# Shaping a minibinder for a bacterial dehydratase

A phenylalanine projected from a helix of the target, offering its flat, nonpolar ring to two helices of the binder. The target was 4a-hydroxytetrahydrobiopterin dehydratase from a Marinimicrobia bacterium, and the binder was an 80-residue miniprotein. All structures and outcomes here came from a predictive model, and none was measured in a laboratory.

Target sequence: MDCLCIGYSNNLAFLMFKDLDNWEYENNAISRTFEFSSYLSGVSFLTKVASLADELNHHPDMTLSWCKVHIVLTTHDSGDVTDKDVALAKLCDQHFKD

Starting binder: QNMSDRKIRSLAAMHLKALRDFQRGGVRSPEARKAAREFLALVQEFIRELRGMRRKSAVRRKALRDAKRTARAIQRLLAQ

Predicted complex (target, then binder):
């Protein structure tokens, strides 16, 4: 499709991504690793993100390791990052401070 | 406007991916041409931001070169 992966929503994703400071773009996805003082704090955060993902009907890949949660966001239908990914990334950042 | 090197690399990678998608799909339809013009404006703004940065890192220099090439490539597609 000529510009589906770069249409209005993708241009909006570019603008919104400029406001994310701790996320990295690679392989048509954005990602961040969140670090915690305990393993169970990571579990709690992951559970909160899962709830947000269900509310938005948009789900990240998440990896829990020792005191860390790695989150990867992409929109599979488009094969790249969209505004949905950036919006959820912002919510992750907001709830990490909580 | 002090973008970190990580941020510069990420934005540059997003722009390069978008350029490849436009090159693969072409810009013949009115919708594709509109999207390409909007994308060009975003790349030009990125160029202005990079030029305005006080810090002249190697990452900034490379990103500026690549962004200029991207802008020219999109302009060539739109000229067809």
């Amino acid at each position: 499709m000529d510009c589906l992966c770069i249409g209005y929503s993708n241009n909006l994703a570019f603008l919104m991504f400029k406001d994310l400071d701790n996320w990295e773009y690679e392989n048509n996805a954005i990602s961040r690793t969140f670090e915690f003082s305990s393993y169970l704090s990571g579990v709690s955060f992951l559970t909160k993100v899962a709830s947000l993902a269900d509310e938005l009907n948009h789900h990240p890949d998440m990896t829990l390791s020792w005191c860390k949660v790695h989150i990867v966001l992409t929109t599979h239908d488009s094969g790249d990052v969209t505004d949905k990914d950036v919006a959820l990334a912002k919510l992750c950042d907001q709830h990490f401070k909580d | 406007q002090n973008m970190s090197d990580r941020k510069i690399r990420s934005l540059a990678a997003m722009h390069l991916k978008a350029l490849r998608d436009f090159q693969r799909g072409g810009v013949r339809s009115p919708e594709a041409r509109k999207a390409a013009r909007e994308f060009l404006a975003l790349v030009q703004e990125f160029i202005r931001e990079l030029r305005g940065m006080r810090r002249k890192s190697a990452v900034r220099r490379k990103a500026l070169r690549d962004a200029k090439r991207t802008a020219r490539a999109i302009q060539r597609l739109l000229a067809q």

That phenylalanine, target F14, lay against binder M14, H15, A18, F39 and L42. The binder's first helix also crossed target F17 and Y25, while its second reached target N11, L15 and K18. Each candidate was made by changing the parent, meaning the best binder so far, and was judged against it.

## Candidate 1: A to I at position 13

Changing A to I at position 13 was predicted to weaken binding. In the parent, this first-helix alanine rested on target Y25, but with isoleucine the model could not place the binder reliably. A branched side chain may have been too bulky so near the ring. Alanine stayed.

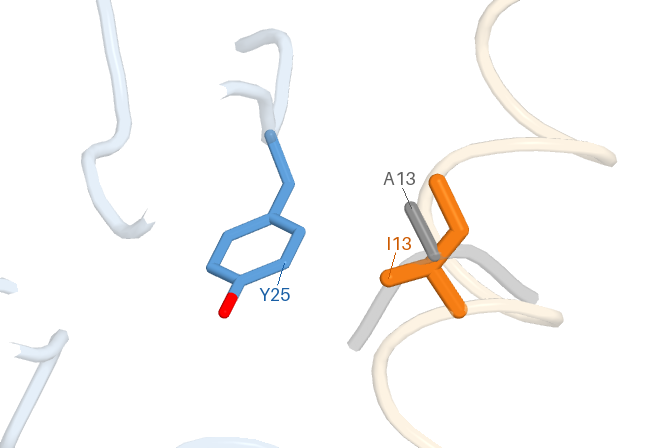
A to I at binder position 13 beside target Y25, with the old side chain in gray, the new one in orange and the target in blue. The close-ups each come from a single predicted structure, whose polar contacts are dashed; the text counts only contacts that most of the models share.

## Candidate 2: A to S at position 32

A to S at position 32 left predicted binding about the same. The second-helix alanine had touched target D2, whereas serine found no lasting partner, suggesting that this contact mattered little. The parent was kept.

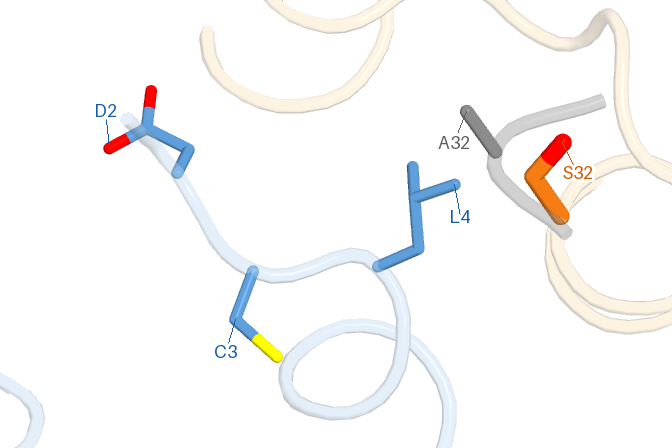
A to S at binder position 32, with target D2, C3 and L4.

## Candidate 3: D to L at position 21, G to A at position 25

With D to L at position 21 and G to A at position 25, the candidate was far less likely to bind, by the model. Binder D21 had sat near the like charge of target D80, and binder G25 had grazed target D2. Removing a repulsion might have been expected to help, yet no dependable complex emerged. The contacts did not explain why, and both changes were dropped.

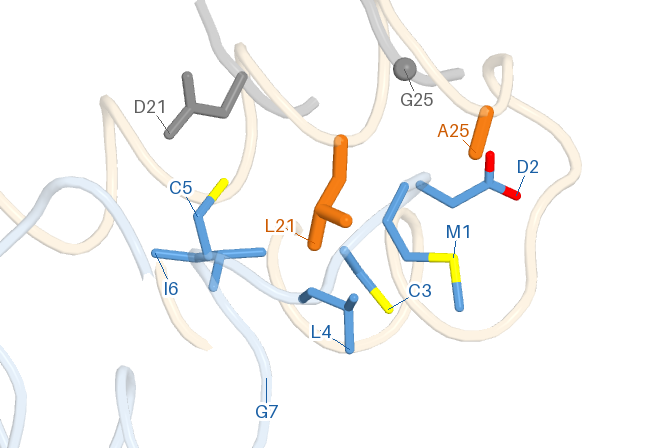
D to L at binder position 21 and G to A at position 25, overlaid on the parent's pose, with target M1 through G7.

## Candidate 4: K to H at position 7

K to H at position 7 was inferior by the score. The lysine had lain along target F17 and K18 and hydrogen-bonded to their backbone and that of target L20. With histidine, the binder's placement became uncertain, perhaps because a short, mostly neutral ring could not replace a long, charged hydrogen-bond donor. Lysine remained.

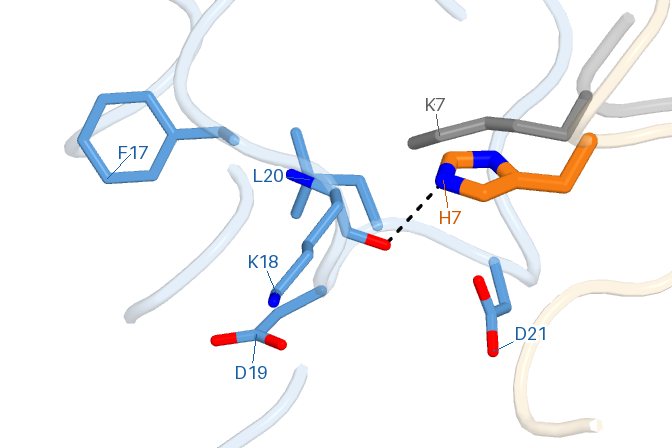
K to H at binder position 7, with target F17 through D21.

## Candidate 5: F to T at position 22

By the model, F to T at position 22 made binding about as likely as before. Neither side chain engaged the target consistently, which probably explained the tolerance for so different a shape. The change was not adopted.

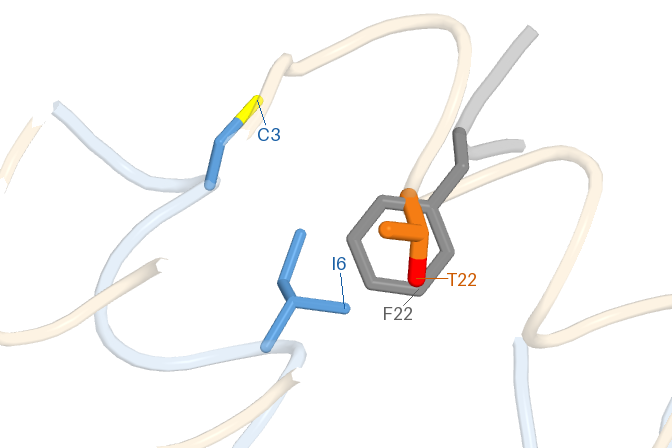
F to T at binder position 22, with target C3 and I6.

## Candidate 6: R to L at position 6

Changing R to L at position 6 was predicted to strengthen binding. Near the start of the first helix, arginine had leaned on target N22 and E24; leucine kept both contacts and added target W23. Next door, binder K7 exchanged its hydrogen bond to the target F17 backbone for a salt bridge with target D21. The compact nonpolar side chain may have seated this end of the helix more snugly. This candidate became the parent.

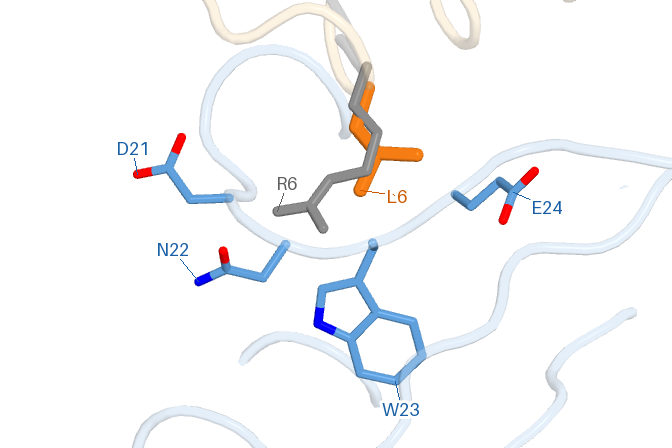
R to L at binder position 6, with target D21, N22, W23 and E24.

## Candidate 7: S to D at position 10

S to D at position 10 made binding less likely, by the model. Like serine, aspartate fitted against target F17 and Y25 and hydrogen-bonded to the latter's backbone. Around it, however, binder L6 lost target N22, while binder K7 lost its salt bridge and shifted a backbone hydrogen bond from target K18 to F17. A charge beside aromatic rings is costly to strip of water and may have unsettled its neighbours. Serine was retained.

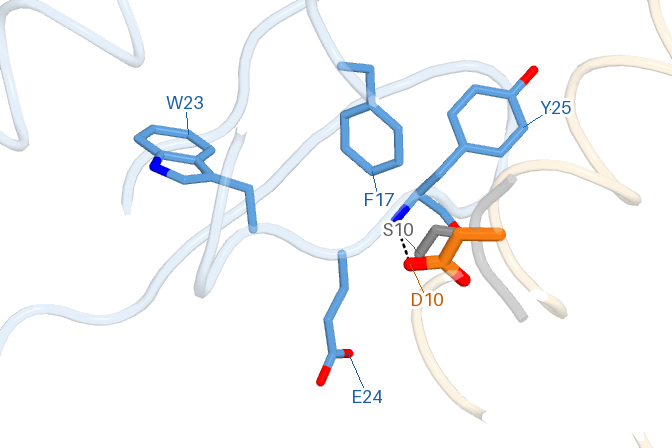
S to D at binder position 10, with target F17, W23, E24 and Y25.

## Candidate 8: A to Q at position 35

The candidate carrying A to Q at position 35 was inferior by the score. Glutamine preserved this second-helix position's backbone hydrogen bond to target N11 and also reached target Y8. Elsewhere, binder E45 gained a salt bridge with target K18, and binder L42 lost touch with target N11. These mixed shifts gave no clear reason for the result, and the parent stood.

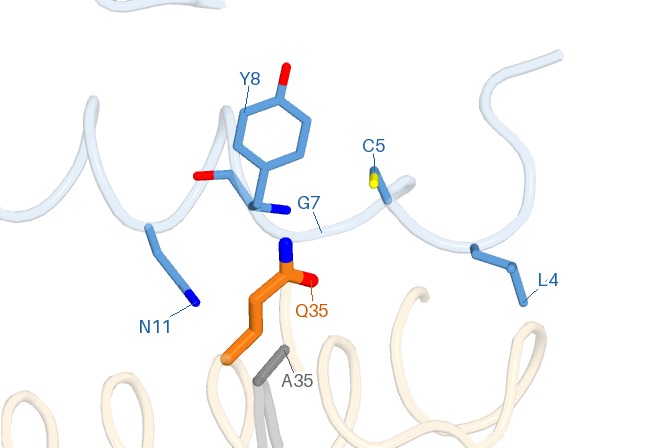
A to Q at binder position 35, with target L4, C5, G7, Y8 and N11.

## Candidate 9: E to Q at position 31

E to Q at position 31 was roughly level with the parent by the score. Glutamate had rested against target L4, while glutamine only brushed target C5. Neither the charge nor that contact seemed important, and the change was set aside.

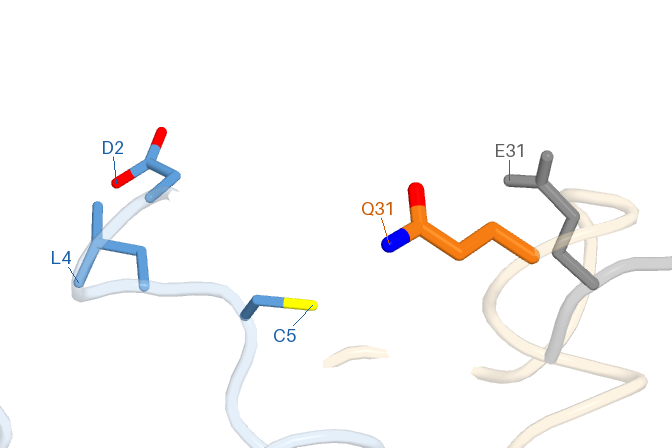
E to Q at binder position 31, with target D2, L4 and C5.

## Candidate 10: K to Q at position 17, F to W at position 39

Together, K to Q at position 17 and F to W at position 39 were predicted to strengthen binding. Position 17 traded a salt bridge with target D80 for a hydrogen bond to target N28. On the second helix, tryptophan kept phenylalanine's contact with target F14 and extended over target N10 and N11. It also hydrogen-bonded to N11, as did binder E38. Tryptophan's ring NH plausibly suited this partly polar patch, though neither change could be credited alone. Both passed into the new parent.

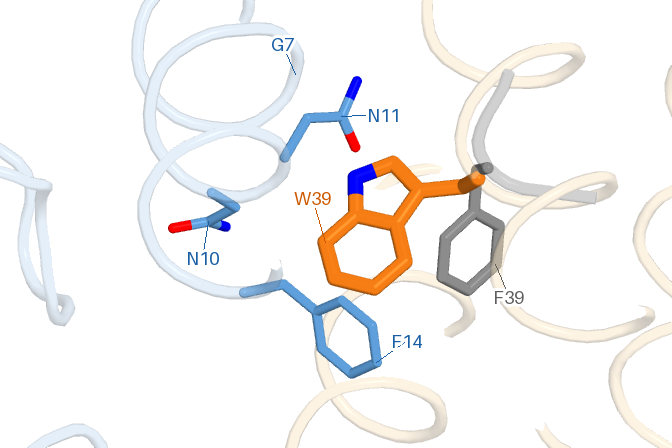
F to W at binder position 39, with target G7, N10, N11 and F14.

## Candidate 11: M to Y at position 14, L to E at position 42

Pairing M to Y at position 14 with L to E at position 42 was far inferior by the score. Methionine had nestled among target F14, F17 and Y25, and leucine had covered target F14 and L15. The model now found no convincing arrangement. A rigid ring in a crowded space, a charge on a nonpolar surface, or both could have been responsible. Neither change was kept.

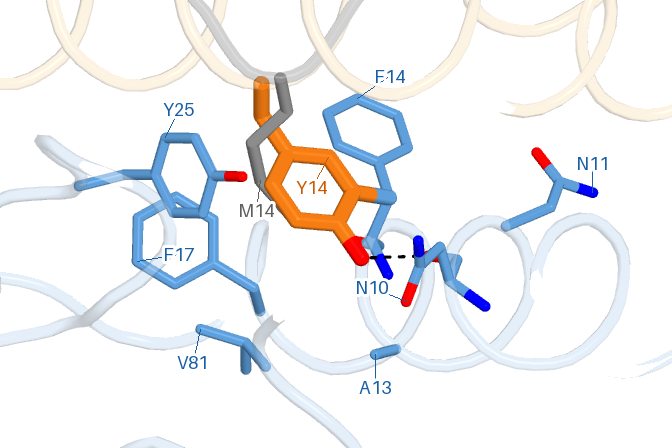
M to Y at binder position 14, with target residues including F14, F17 and Y25.

## Candidate 12: S to F at position 10

S to F at position 10 was predicted to weaken binding greatly. Serine had tucked against target F17 and Y25, bonding to the backbone of Y25, whereas phenylalanine left the binding geometry unresolved. Its side chain could make no such bond and probably lacked room. The parent was unchanged.

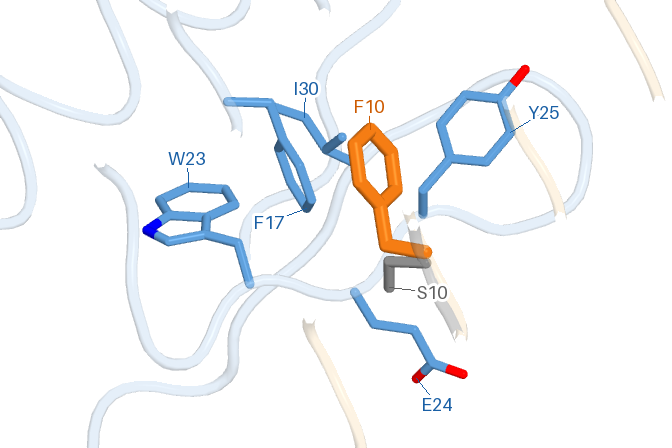
S to F at binder position 10, overlaid on the parent's pose, with target F17, W23, E24, Y25 and I30.

## Candidate 13: L to W at position 6

After L to W at position 6, the candidate was less likely to bind, by the model. Leucine's contacts with target N22, W23 and E24 dwindled to a glancing touch on E24. Binder K7 also lost its salt bridge with target D21, and binder W39 its hydrogen bond to target N11. Fit apparently mattered more here than sheer nonpolar area. Leucine stayed.

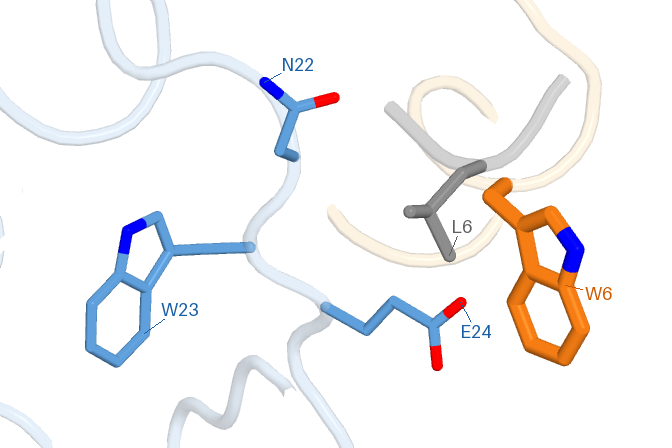
L to W at binder position 6, with target N22, W23 and E24.

## Candidate 14: L to P at position 6, S to A at position 10

L to P at position 6, combined with S to A at position 10, was far inferior by the score. Leucine had spanned target N22 to E24 and serine had bonded to the target Y25 backbone, but this candidate had no trustworthy docking position. Proline may have distorted the helix, and alanine lacked serine's hydroxyl. Their effects could not be separated, and both were discarded.

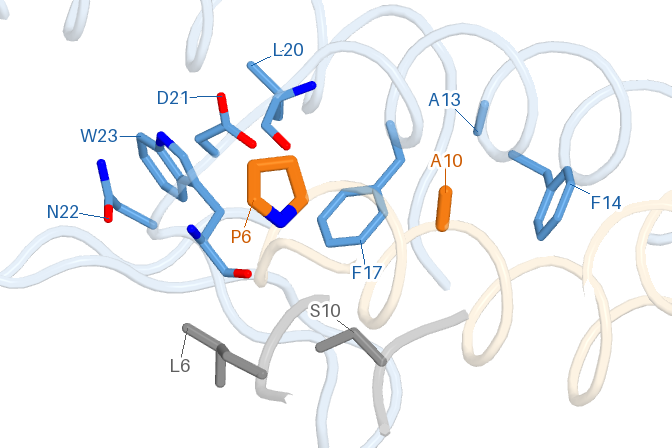
L to P at binder position 6 and S to A at position 10, overlaid on the parent's pose, with target residues including F17, N22 and W23.

## Candidate 15: M to S at position 14, W to Y at position 39

Changing M to S at position 14 and W to Y at position 39 made binding much less likely, by the model. Both parent residues had touched target F14, and without them the binder could not be positioned with confidence. Serine probably left a gap among the target's aromatic rings, although tyrosine may have contributed too. The parent was retained.

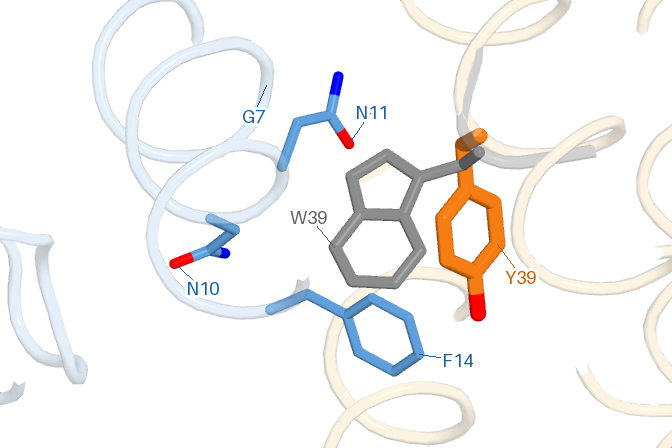
W to Y at binder position 39, overlaid on the parent's pose, with target G7, N10, N11 and F14.

## Candidate 16: W to R at position 39

W to R at position 39 was predicted to strengthen binding greatly. Like tryptophan, arginine lay against target F14 and hydrogen-bonded to target N11, but it replaced simple contact with target N10 by a hydrogen bond to that residue's backbone. Binder A35 also regained its backbone hydrogen bond to target N11. Arginine seemed to match both sides of this patch, with a hydrocarbon stem for the ring and a tip rich in donors for the polar groups. This candidate became the parent.

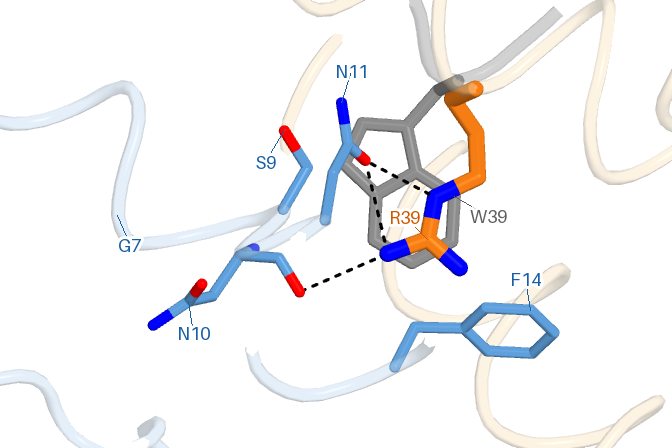
W to R at binder position 39, with target G7, S9, N10, N11 and F14.

## Candidate 17: K to M at position 7, S to F at position 10

K to M at position 7 together with S to F at position 10 was far inferior by the score. Lysine had bonded to the backbone of target K18 and L20 and paired with target D21, roles that methionine could not fill. No reliable complex was predicted. Because phenylalanine alone had been very damaging in serine's place beside target F17 and Y25, methionine's share remained unknown. Neither change was adopted.

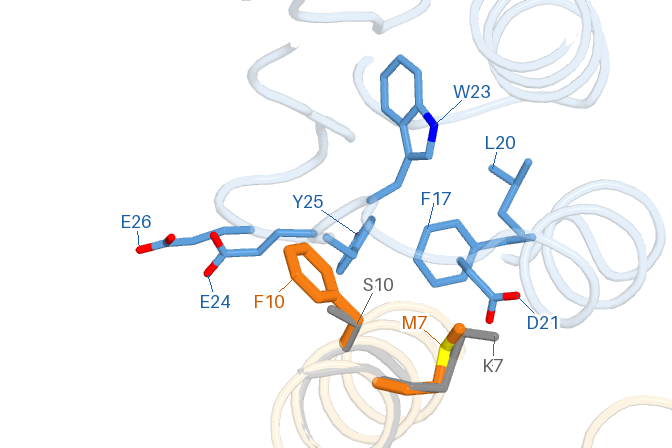
K to M at binder position 7 and S to F at position 10, overlaid on the parent's pose, with target residues including F17, L20, D21 and Y25.

## The resulting binder

Candidate 16 was the best overall and was far more likely to bind than the starting design, by the model, with a confidently predicted interface. It carried R to L at position 6, K to Q at position 17 and F to R at position 39, the last by way of tryptophan.

Final binder: QNMSDLKIRSLAAMHLQALRDFQRGGVRSPEARKAARERLALVQEFIRELRGMRRKSAVRRKALRDAKRTARAIQRLLAQ

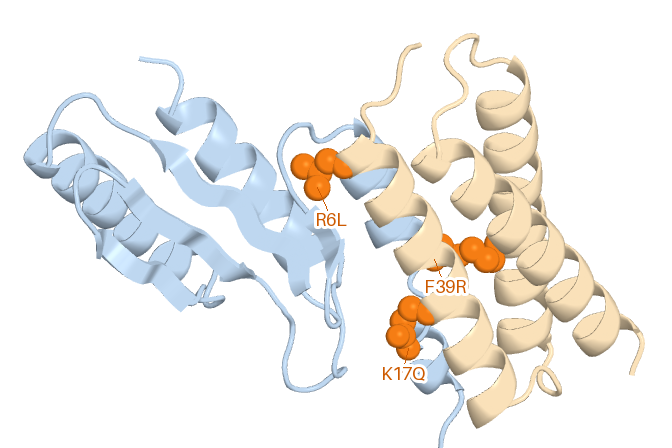
The whole final complex, with the target in pale blue, the binder in pale orange and the side chains that differ from the start as orange spheres.

## What the target wanted from a binder

The predictions favored a nonpolar centre over target F14, L15, F17 and Y25, supplied by binder L11, a flexible M14 and L42. Close to target Y25 they favored small side chains: alanine at binder position 13 and a hydrogen-bonding serine at position 10.

Around that centre, they favored a medium-sized leucine at binder position 6 and long hydrogen-bond donors able to reach the target's backbone. Binder K7 served target K18, L20 and D21, while binder R39, the clearest single gain, served target N10, N11 and F14. Binder Q17 bonded to target N28, although its separate value was untested.

The predictions argued against bulk at binder positions 10 and 13, negative charge at 10, tryptophan at 6, histidine at 7 and glutamine at 35. Proline at 6 and replacements at 14, 21, 25 and 42 also looked risky, but that evidence came only from paired changes.